# Substitutions in a minibinder against a CheW-like domain-containing protein

The target is a CheW-like domain-containing protein from Betaproteobacteria.

Target sequence: MAKRVSLREFQESVVARLKSLPATHTATTKLGIQVGDSSWLVDLTDVSEVLPVPGMAHVPLTRRWFKGLANIRGNLFSVVDLPGFLGDEPVKVSAASRLLLIHSRHIMNSALLVNRMLGLRNVQDMEEVAPADPAVPWCGPTRRDADGREWRELRISDLVQQAPFLQVGTI

Starting binder: MEEIEEEIKEQIEQLKELIEELIEEEEEEAEKNGSKRKRKKLKERLAEYVNLFIFLNNYLIKKIEEEEEQ

Predicted complex (target, then binder):
């Protein structure tokens, strides 16, 4: 019996396959994402799915960076505009925009809206050029790749524990 | 402890249903140009329930982690 593969199923298959790579390869391979004008690295095990931007229900009296709620296969997800949360210009949604579902080991039913995916990156091919700033616990070291592009590490577990992330109402 | 985790999960599901109902009610009240006071109360309650929903989704994971560390 032939089965059609949706874009979502294809993306999920790619993420699952990458998580099955040998431990040494997986430990150094990160997911590259564009957040505003900056390039960031996210641990593959921190993201359960990468989806096109779905329709969202607006929630009044919430922070500007809180995009609202999305129904994803019958589950209600809170959606945070990541560049907006970090103080930059919010995502101008386009065909390149993506929704990253945060792995449930960090928080249930939560997703990040990002500008685009930048593919898989191997940190072994990069040079650390600045240490992590303890004042910004969700931001890891800065690295530079061979082309001179700088990457910042996003620590999802620290991000979702920030009080502003959990308190989206303005009143 | 497993019963507490299931109770929290049930509360999250109940909040999801309440949130969905409030969204529909706020849309209906706005469409019929209903009472300004009633619309404001609906908006405030929706934001409160969404905050609680996010809090409980985070709290559930923290509770599971605490039990696994014991």
């Amino acid at each position: 019996m032939a089965k059609r593969v949706s874009l979502r199923e294809f993306q999920e298959s790619v993420v699952a396959r990458l998580k099955s790579l040998p431990a040494t390869h997986t430990a150094t391979t990160k997911l590259g994402i564009q957040v505003g004008d900056s390039s960031w690295l996210v641990d593959l095990t921190d993201v359960s799915e990468v989806l096109p931007v779905p329709g969202m229900a607006h929630v009044p009296l919430t922070r500007r960076w809180f995009k609202g709620l999305a129904n994803i296969r019958g589950n209600l997800f809170s959606v945070v505009d990541l560049p907006g949360f970090l103080g930059d210009e919010p995502v101008k949604v386009s065909a390149a925009s993506r929704l990253l579902l945060i792995h449930s080991r960090h928080i249930m039913n939560s997703a990040l809206l990002v500008n685009r995916m930048l593919g898989l990156r191997n940190v072994q091919d990069m040079e650390e050029v600045a240490p992590a700033d303890p004042a910004v616990p969700w931001c890891g070291p800065t690295r530079r790749d061979a082309d001179g592009r700088e990457w910042r590490e996003l620590r999802i577990s620290d991000l979702v524990q920030q009080a502003p992330f959990l308190q989206v109402g303005t009143i | 402890m497993e019963e507490i985790e299931e109770e929290i999960k049930e509360q999250i599901e109940q909040l999801k249903e309440l949130i969905e109902e409030l969204i529909e009610e706020e849309e209906e009240e706005a469409e019929k140009n209903g009472s300004k006071r009633k619309r404001k109360k609906l908006k405030e309650r929706l934001a409160e329930y969404v905050n609680l929903f996010i809090f409980l989704n985070n709290y559930l994971i923290k509770k599971i982690e605490e039990e696994e560390e014991q």

All structures and binding effects described here are computed, not measured.

## Round 1: Phe46, Ser50, Leu57 and Gln60

Introduced together into the binder's second helix, phenylalanine in place of Leu46, serine in place of Val50, leucine in place of Asn57 and glutamine in place of Leu60 are a predicted setback for binding. Neither the starting design nor this variant docks convincingly, so contacts cannot explain the result.

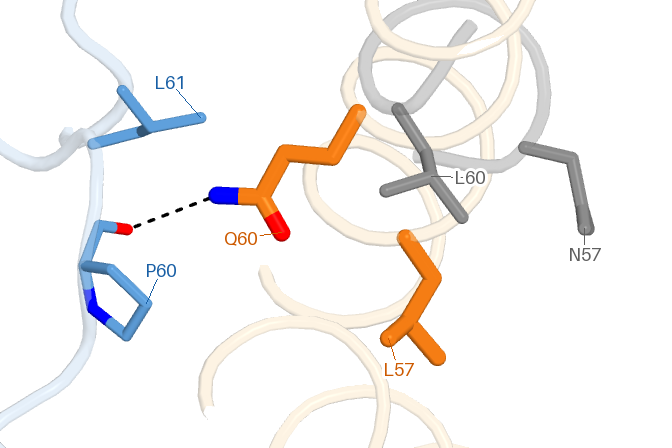
Leucine in place of Asn57 and glutamine in place of Leu60 near target Pro60 and Leu61, with the old binder overlaid on the new pose (old side chains gray, new orange, target blue). These views use one predicted model apiece and draw its polar contacts as dashes; some don't hold up in repeat predictions, and the text doesn't count them.

## Round 2: Met16, Leu51 and Leu58

For methionine in place of Lys16, in the binder's first helix, with leucine in place of both Asn51 and Asn58, in its second, the computed effect is unfavorable. The added hydrophobic surface yields no reliable binding mode, and the set is dropped.

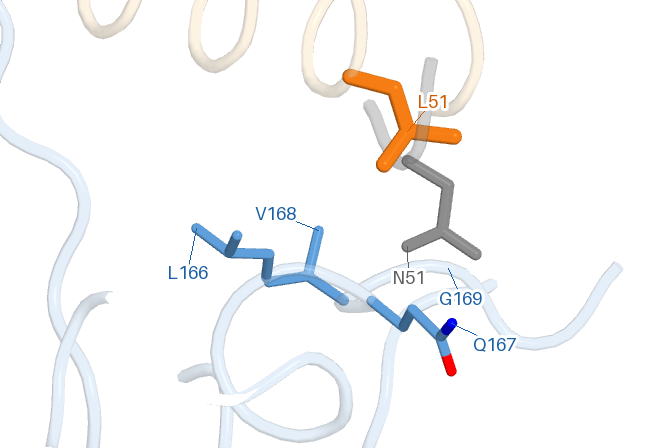
Leucine in place of Asn51, with target Leu166 through Gly169.

## Round 3: lysine in place of Ala47

Lysine in place of Ala47 impairs predicted binding. It puts a long, charged side chain on the binder's second helix, but with placement still uncertain, no structural cause can be given. The starting design remains the best so far.

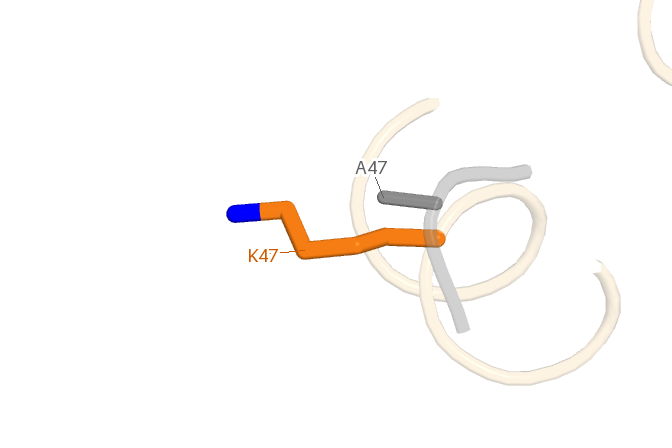
Lysine in place of Ala47, with the old binder overlaid on the new pose and no target residue close enough to draw.

## Round 4: His51, Leu53 and Leu54

In the binder's second helix, histidine in place of Asn51 and leucine in place of both Phe53 and Ile54 are a setback for modelled binding. Again there is no dependable interface to interpret, and all three are discarded.

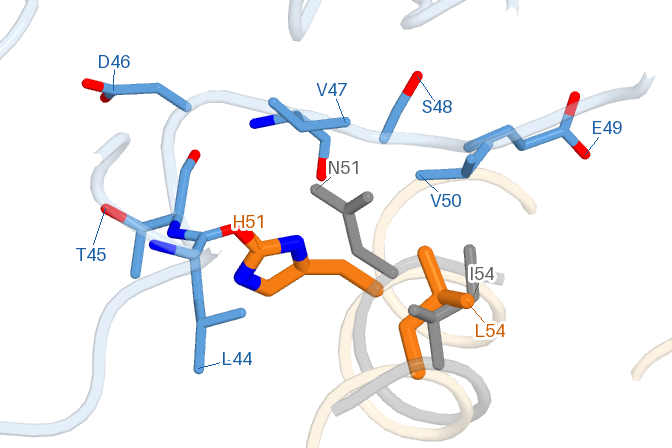
Histidine in place of Asn51 and leucine in place of Ile54 near target Leu44 through Val50, with the old binder overlaid on the new pose.

## Round 5: tyrosine in place of Lys40

The predicted effect of tyrosine in place of Lys40 is favorable. The binder now takes up a credible position, with Tyr40, early in its second helix, resting against Leu61 in a target loop. An aromatic ring offers leucine a broad surface to pack against, which may help anchor the helix. This becomes the best design so far.

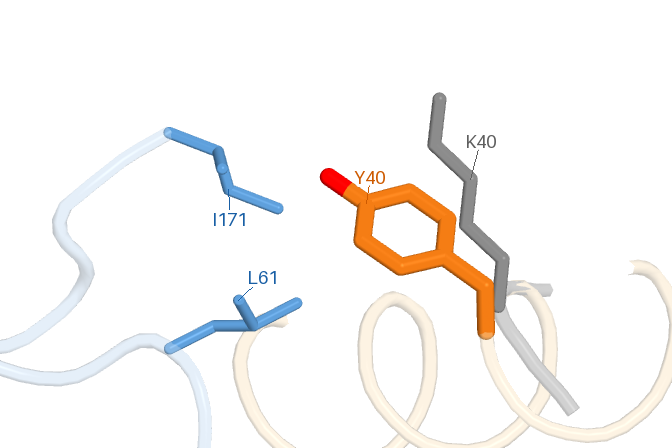
Tyrosine in place of Lys40, with target Leu61 and Ile171.

## Round 6: tryptophan in place of Phe53

Tryptophan in place of Phe53 improves predicted binding and is kept. Phenylalanine, midway along the binder's second helix, lies against target Leu76 and Asn109. Tryptophan keeps these partners and also reaches the target's strand residues Phe77 and Ser78, so the larger ring probably covers this surface more fully. Elsewhere, binder Asn58 gains a hydrogen bond to the backbone of target Val160, while binder Ile19 lets go of target Leu76.

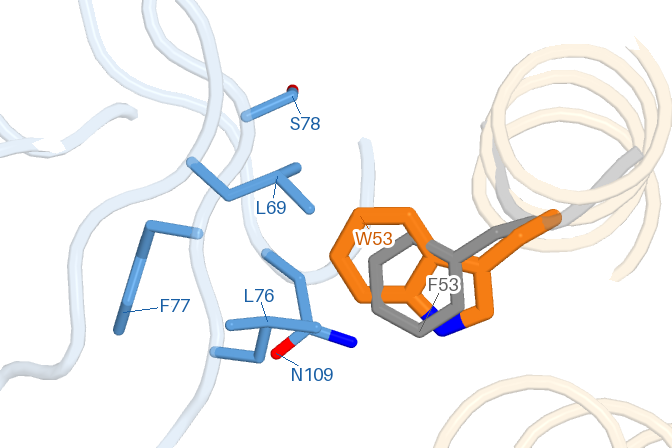
Tryptophan in place of Phe53, with target Leu76, Phe77, Ser78 and Asn109.

## Round 7: Glu14, Tyr20 and Asp51

Together, glutamate in place of Gln14, tyrosine in place of Glu20 and aspartate in place of Asn51 are a predicted improvement, and all carry forward. In the binder's first helix, position 14 has no lasting target contact either way. Glu20 has none either, but Tyr20 hydrogen-bonds to target Asn71 and packs against target Leu76, a pairing suited to a ring with a polar tip.

Binder Asp51 preserves the asparagine's packing on target Val168 and its hydrogen bonds to the backbone of Val168 and Gly169, and adds contact with target Gln167. Binder Lys16 and Asn58 lose their bonds to the target backbone at Gly74 and Val160, respectively. No single substitution can be credited.

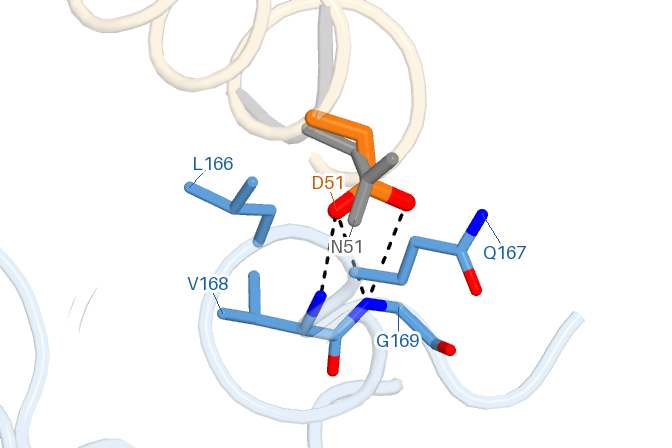
Aspartate in place of Asn51, with target Leu166 through Gly169.

## Round 8: histidine in place of Asn58

For histidine in place of Asn58, the computed effect on binding is favorable, and it is retained. Both residues pack against target Ile107 and Leu166, but histidine trades a hydrogen bond to target Gln161 for packing against it. Binder Asn57 also loses a hydrogen bond to the backbone of target Met108. A flat, partly polar ring may fit this mixed surface well enough to outweigh those losses.

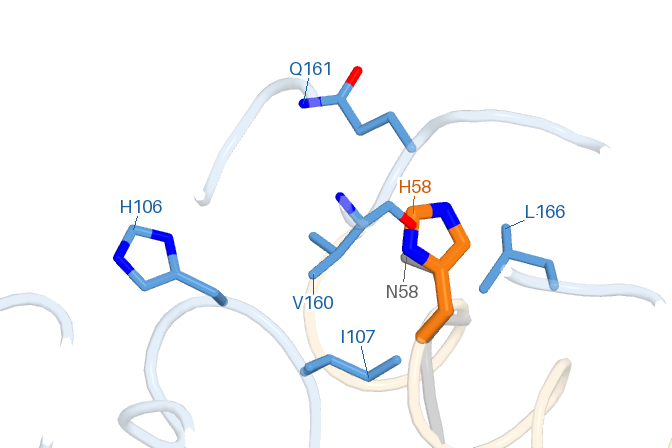
Histidine in place of Asn58, with target Ile107, Gln161 and Leu166.

## Round 9: leucine in place of Ala47

Leucine in place of Ala47 weakens predicted binding, so alanine stays. Alanine only grazes the target's Val59 to Thr62 loop and Ile171, whereas leucine packs against target Leu61, Gly169 and Ile171. One helical turn away, however, binder Asp51 loses its packing on target Gln167 and Val168 and its bond to the Gly169 backbone. The extra bulk may push this target segment away.

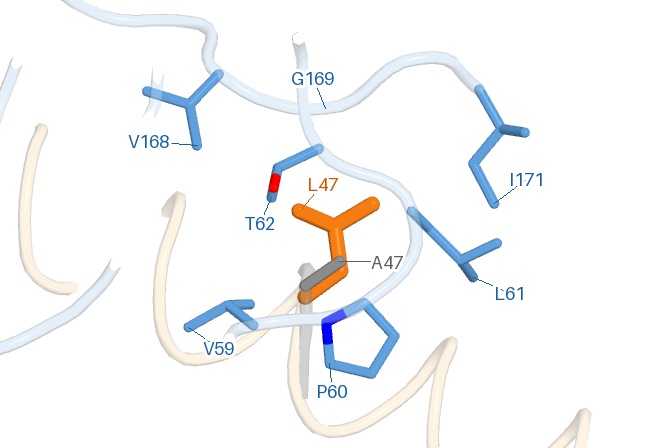
Leucine in place of Ala47, with target Leu61, Val168, Gly169 and Ile171.

## Round 10: glutamate in place of Leu60

Introduced into this binder, glutamate in place of Leu60 is a large predicted setback and is rejected. Either side chain only brushes target Met108, so direct contacts hardly explain the size of the drop. Binder Asn57 loses its main-chain hydrogen bond with the Met108 backbone, and binder His58 leaves target Gln161. A charge beside the methionine may unsettle this part of the helix.

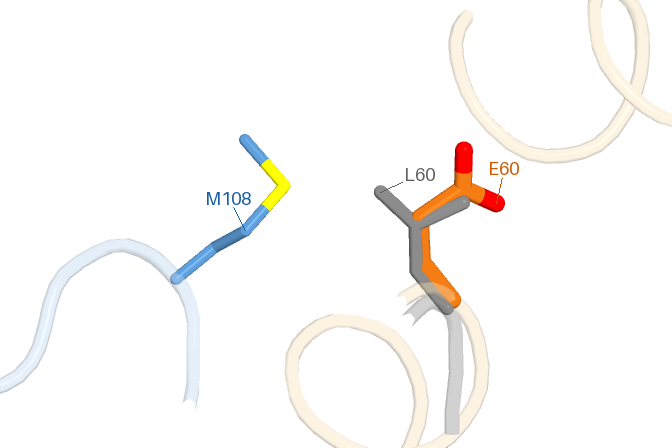
Glutamate in place of Leu60, with target Met108.

## Round 11: lysine in place of Ile61

The modelled effect of lysine in place of Ile61 is strongly unfavorable, and it is not kept. Isoleucine lies along the target loop from Arg105 to Met108. Lysine still touches target Arg105 and His106 and hydrogen-bonds to the Arg105 backbone, but abandons Ile107 and Met108. A positive charge is probably ill suited to a site between an arginine and hydrophobic side chains.

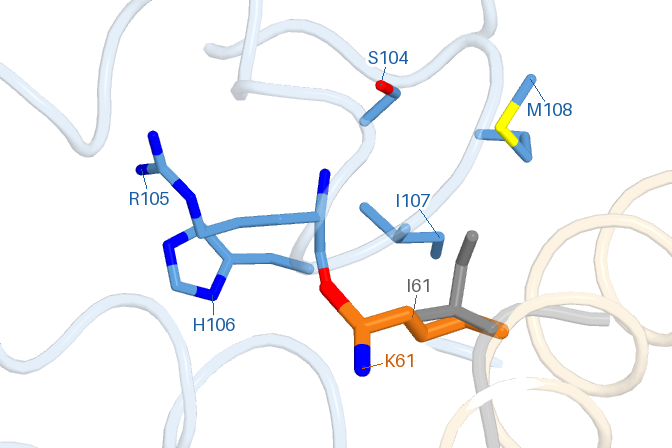
Lysine in place of Ile61, with target Ser104 through Met108.

## Round 12: Ala51, Phe53 and Gln58

Alanine in place of Asp51, phenylalanine in place of Trp53 and glutamine in place of His58 sharply impair predicted binding and are dropped. Binder Ala51 cannot make the aspartate's hydrogen bonds and merely skims target Leu166 and Val168. Binder Phe53 gives up target Phe77 and Ser78, and binder Gln58 gives up target Gln161. Binder Ile19 returns to target Leu76. Round 6 suggests that losing tryptophan contributes, but the other shares are unknown.

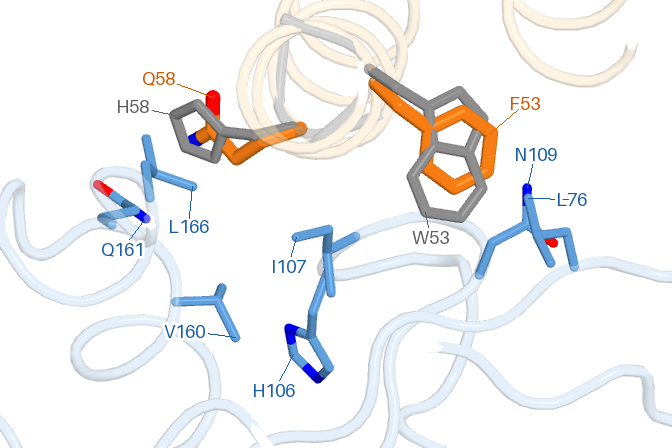
Glutamine in place of His58 and phenylalanine in place of Trp53, with target Leu76, Ile107, Asn109, Gln161 and Leu166.

## Round 13: Arg31, Lys55, Lys59 and Ala61

As a group, arginine in place of Glu31, lysine in place of Phe55, lysine in place of Tyr59 and alanine in place of Ile61 are a predicted improvement, giving a new best design so far. Binder positions 31 and 59 make no consistent target contact before or after. Phe55 makes none either, but Lys55 lays its chain against target Leu166 and hydrogen-bonds to target Gln167.

Binder Ala61 retains only target His106 and Ile107, while binder Leu60 now packs against target Met108. Binder Asp51 gains a hydrogen bond to target Gln167, and binder His58 loses target Gln161. The credit cannot be divided, but tolerance of alanine suggests that lysine's charge or length, more than lost packing, was the problem in round 11.

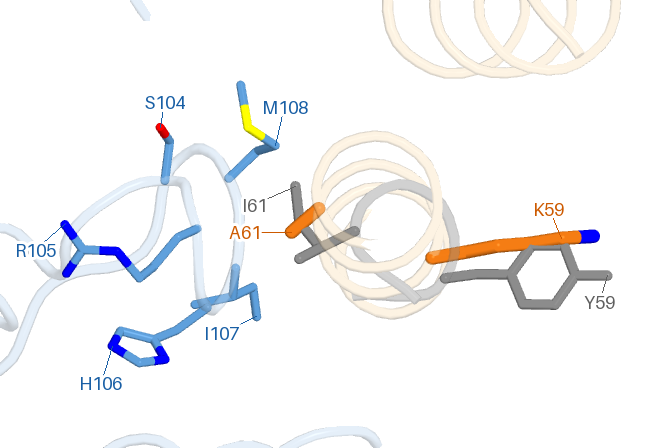
Alanine in place of Ile61 and lysine in place of Tyr59, with target Ser104 through Met108.

## Round 14: arginine in place of Glu65

The computed effect of arginine in place of Glu65 is about neutral, so glutamate stays. Near the binder's C-terminus, glutamate scarcely reaches target Arg105, whereas arginine hydrogen-bonds to its backbone. Such a peripheral bond probably gains little over bonding to water.

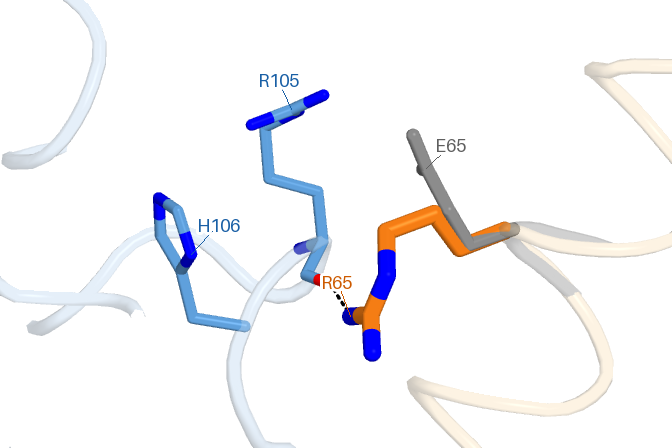
Arginine in place of Glu65, with target Arg105 and His106.

## Round 15: Asp16, Pro44 and Met65

Aspartate in place of Lys16, proline in place of Glu44 and methionine in place of Glu65 lower predicted binding and are not adopted. The shorter Asp16 nearly loses target Leu76, Met65 gains packing on target Arg105, and Pro44 keeps contact with target Leu61.

Binder Tyr40 and Lys43 both leave target Leu61, and Lys43 also leaves target Pro60. Binder Ile19, Ile23 and Leu42 pick up target Leu76, Ala57 and Leu61, respectively. Proline may distort the second helix, though its effect is not isolated.

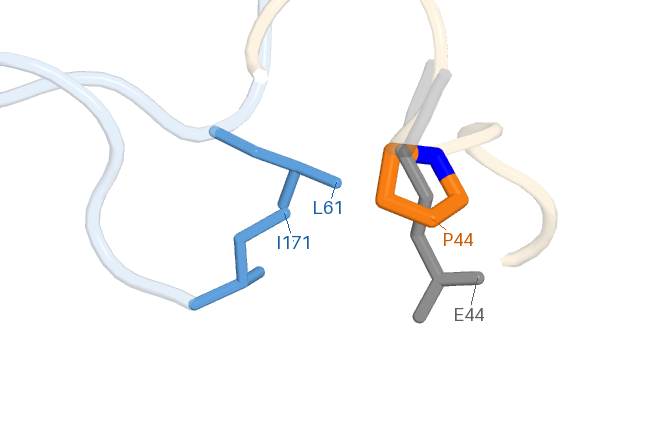
Proline in place of Glu44, with target Leu61 and Ile171.

## Round 16: phenylalanine in place of Leu46

Introduced alone, phenylalanine in place of Leu46 is a setback for predicted binding, so leucine stays. Leucine packs against target Val59, and the ring adds target Pro60. Binder Ile23, Ala47 and Val50 gain contact with target Ala57, Leu61 and Leu69, respectively, but binder Asn57 loses its packing on target Asn109. The ring may shift the helix so that it fits less well farther along.

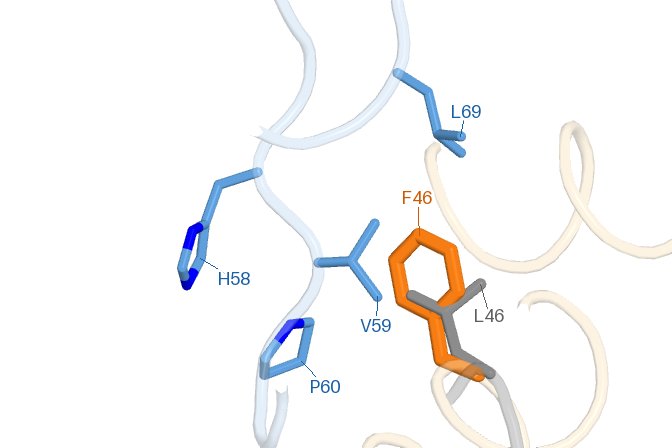
Phenylalanine in place of Leu46, with target His58, Val59, Pro60 and Leu69.

## The final design

The best design overall comes from round 13 and combines the substitutions of rounds 5, 6, 7, 8 and 13. It is predicted to bind far better than the starting design, through a confidently modelled interface.

Final binder: MEEIEEEIKEQIEELKELIYELIEEEEEEARKNGSKRKRYKLKERLAEYVDLWIKLNHKLAKKIEEEEEQ

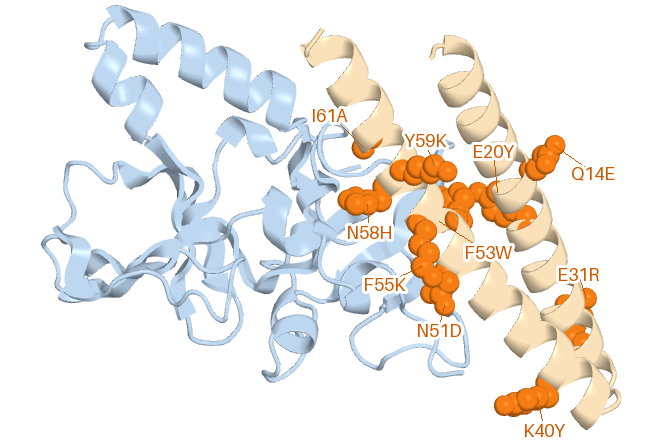
The final complex, with the target pale blue, the binder pale orange and side chains that differ from the start as orange spheres.

## What the predictions favor

The predictions favor an interface carried mainly by the binder's second helix, with rings at positions 40, 53 and 58: tyrosine against target Leu61, tryptophan across target Leu76 to Ser78, and histidine against target Ile107 and Leu166. Each helps as a single substitution. Binder Leu46, Val50 and Ile54 supply aliphatic packing around target Val59 and Phe66, while Lys16 and Tyr20 from the first helix cover target Leu76.

Polar side chains suit the target's hydrogen-bonding loops: binder Asp51 and Lys55 at target Gln167 to Gly169, and binder Asn57 at target Met108 and Asn109, though none is tested alone. Binder positions 60 and 61 appear to need nonpolar residues, with alanine sufficient at 61.

The predictions disfavor extra bulk at binder positions 46 and 47, glutamate at 60, lysine at 61 and, less certainly, proline at 44. A new contact is of doubtful value when it costs an established one elsewhere along the helix.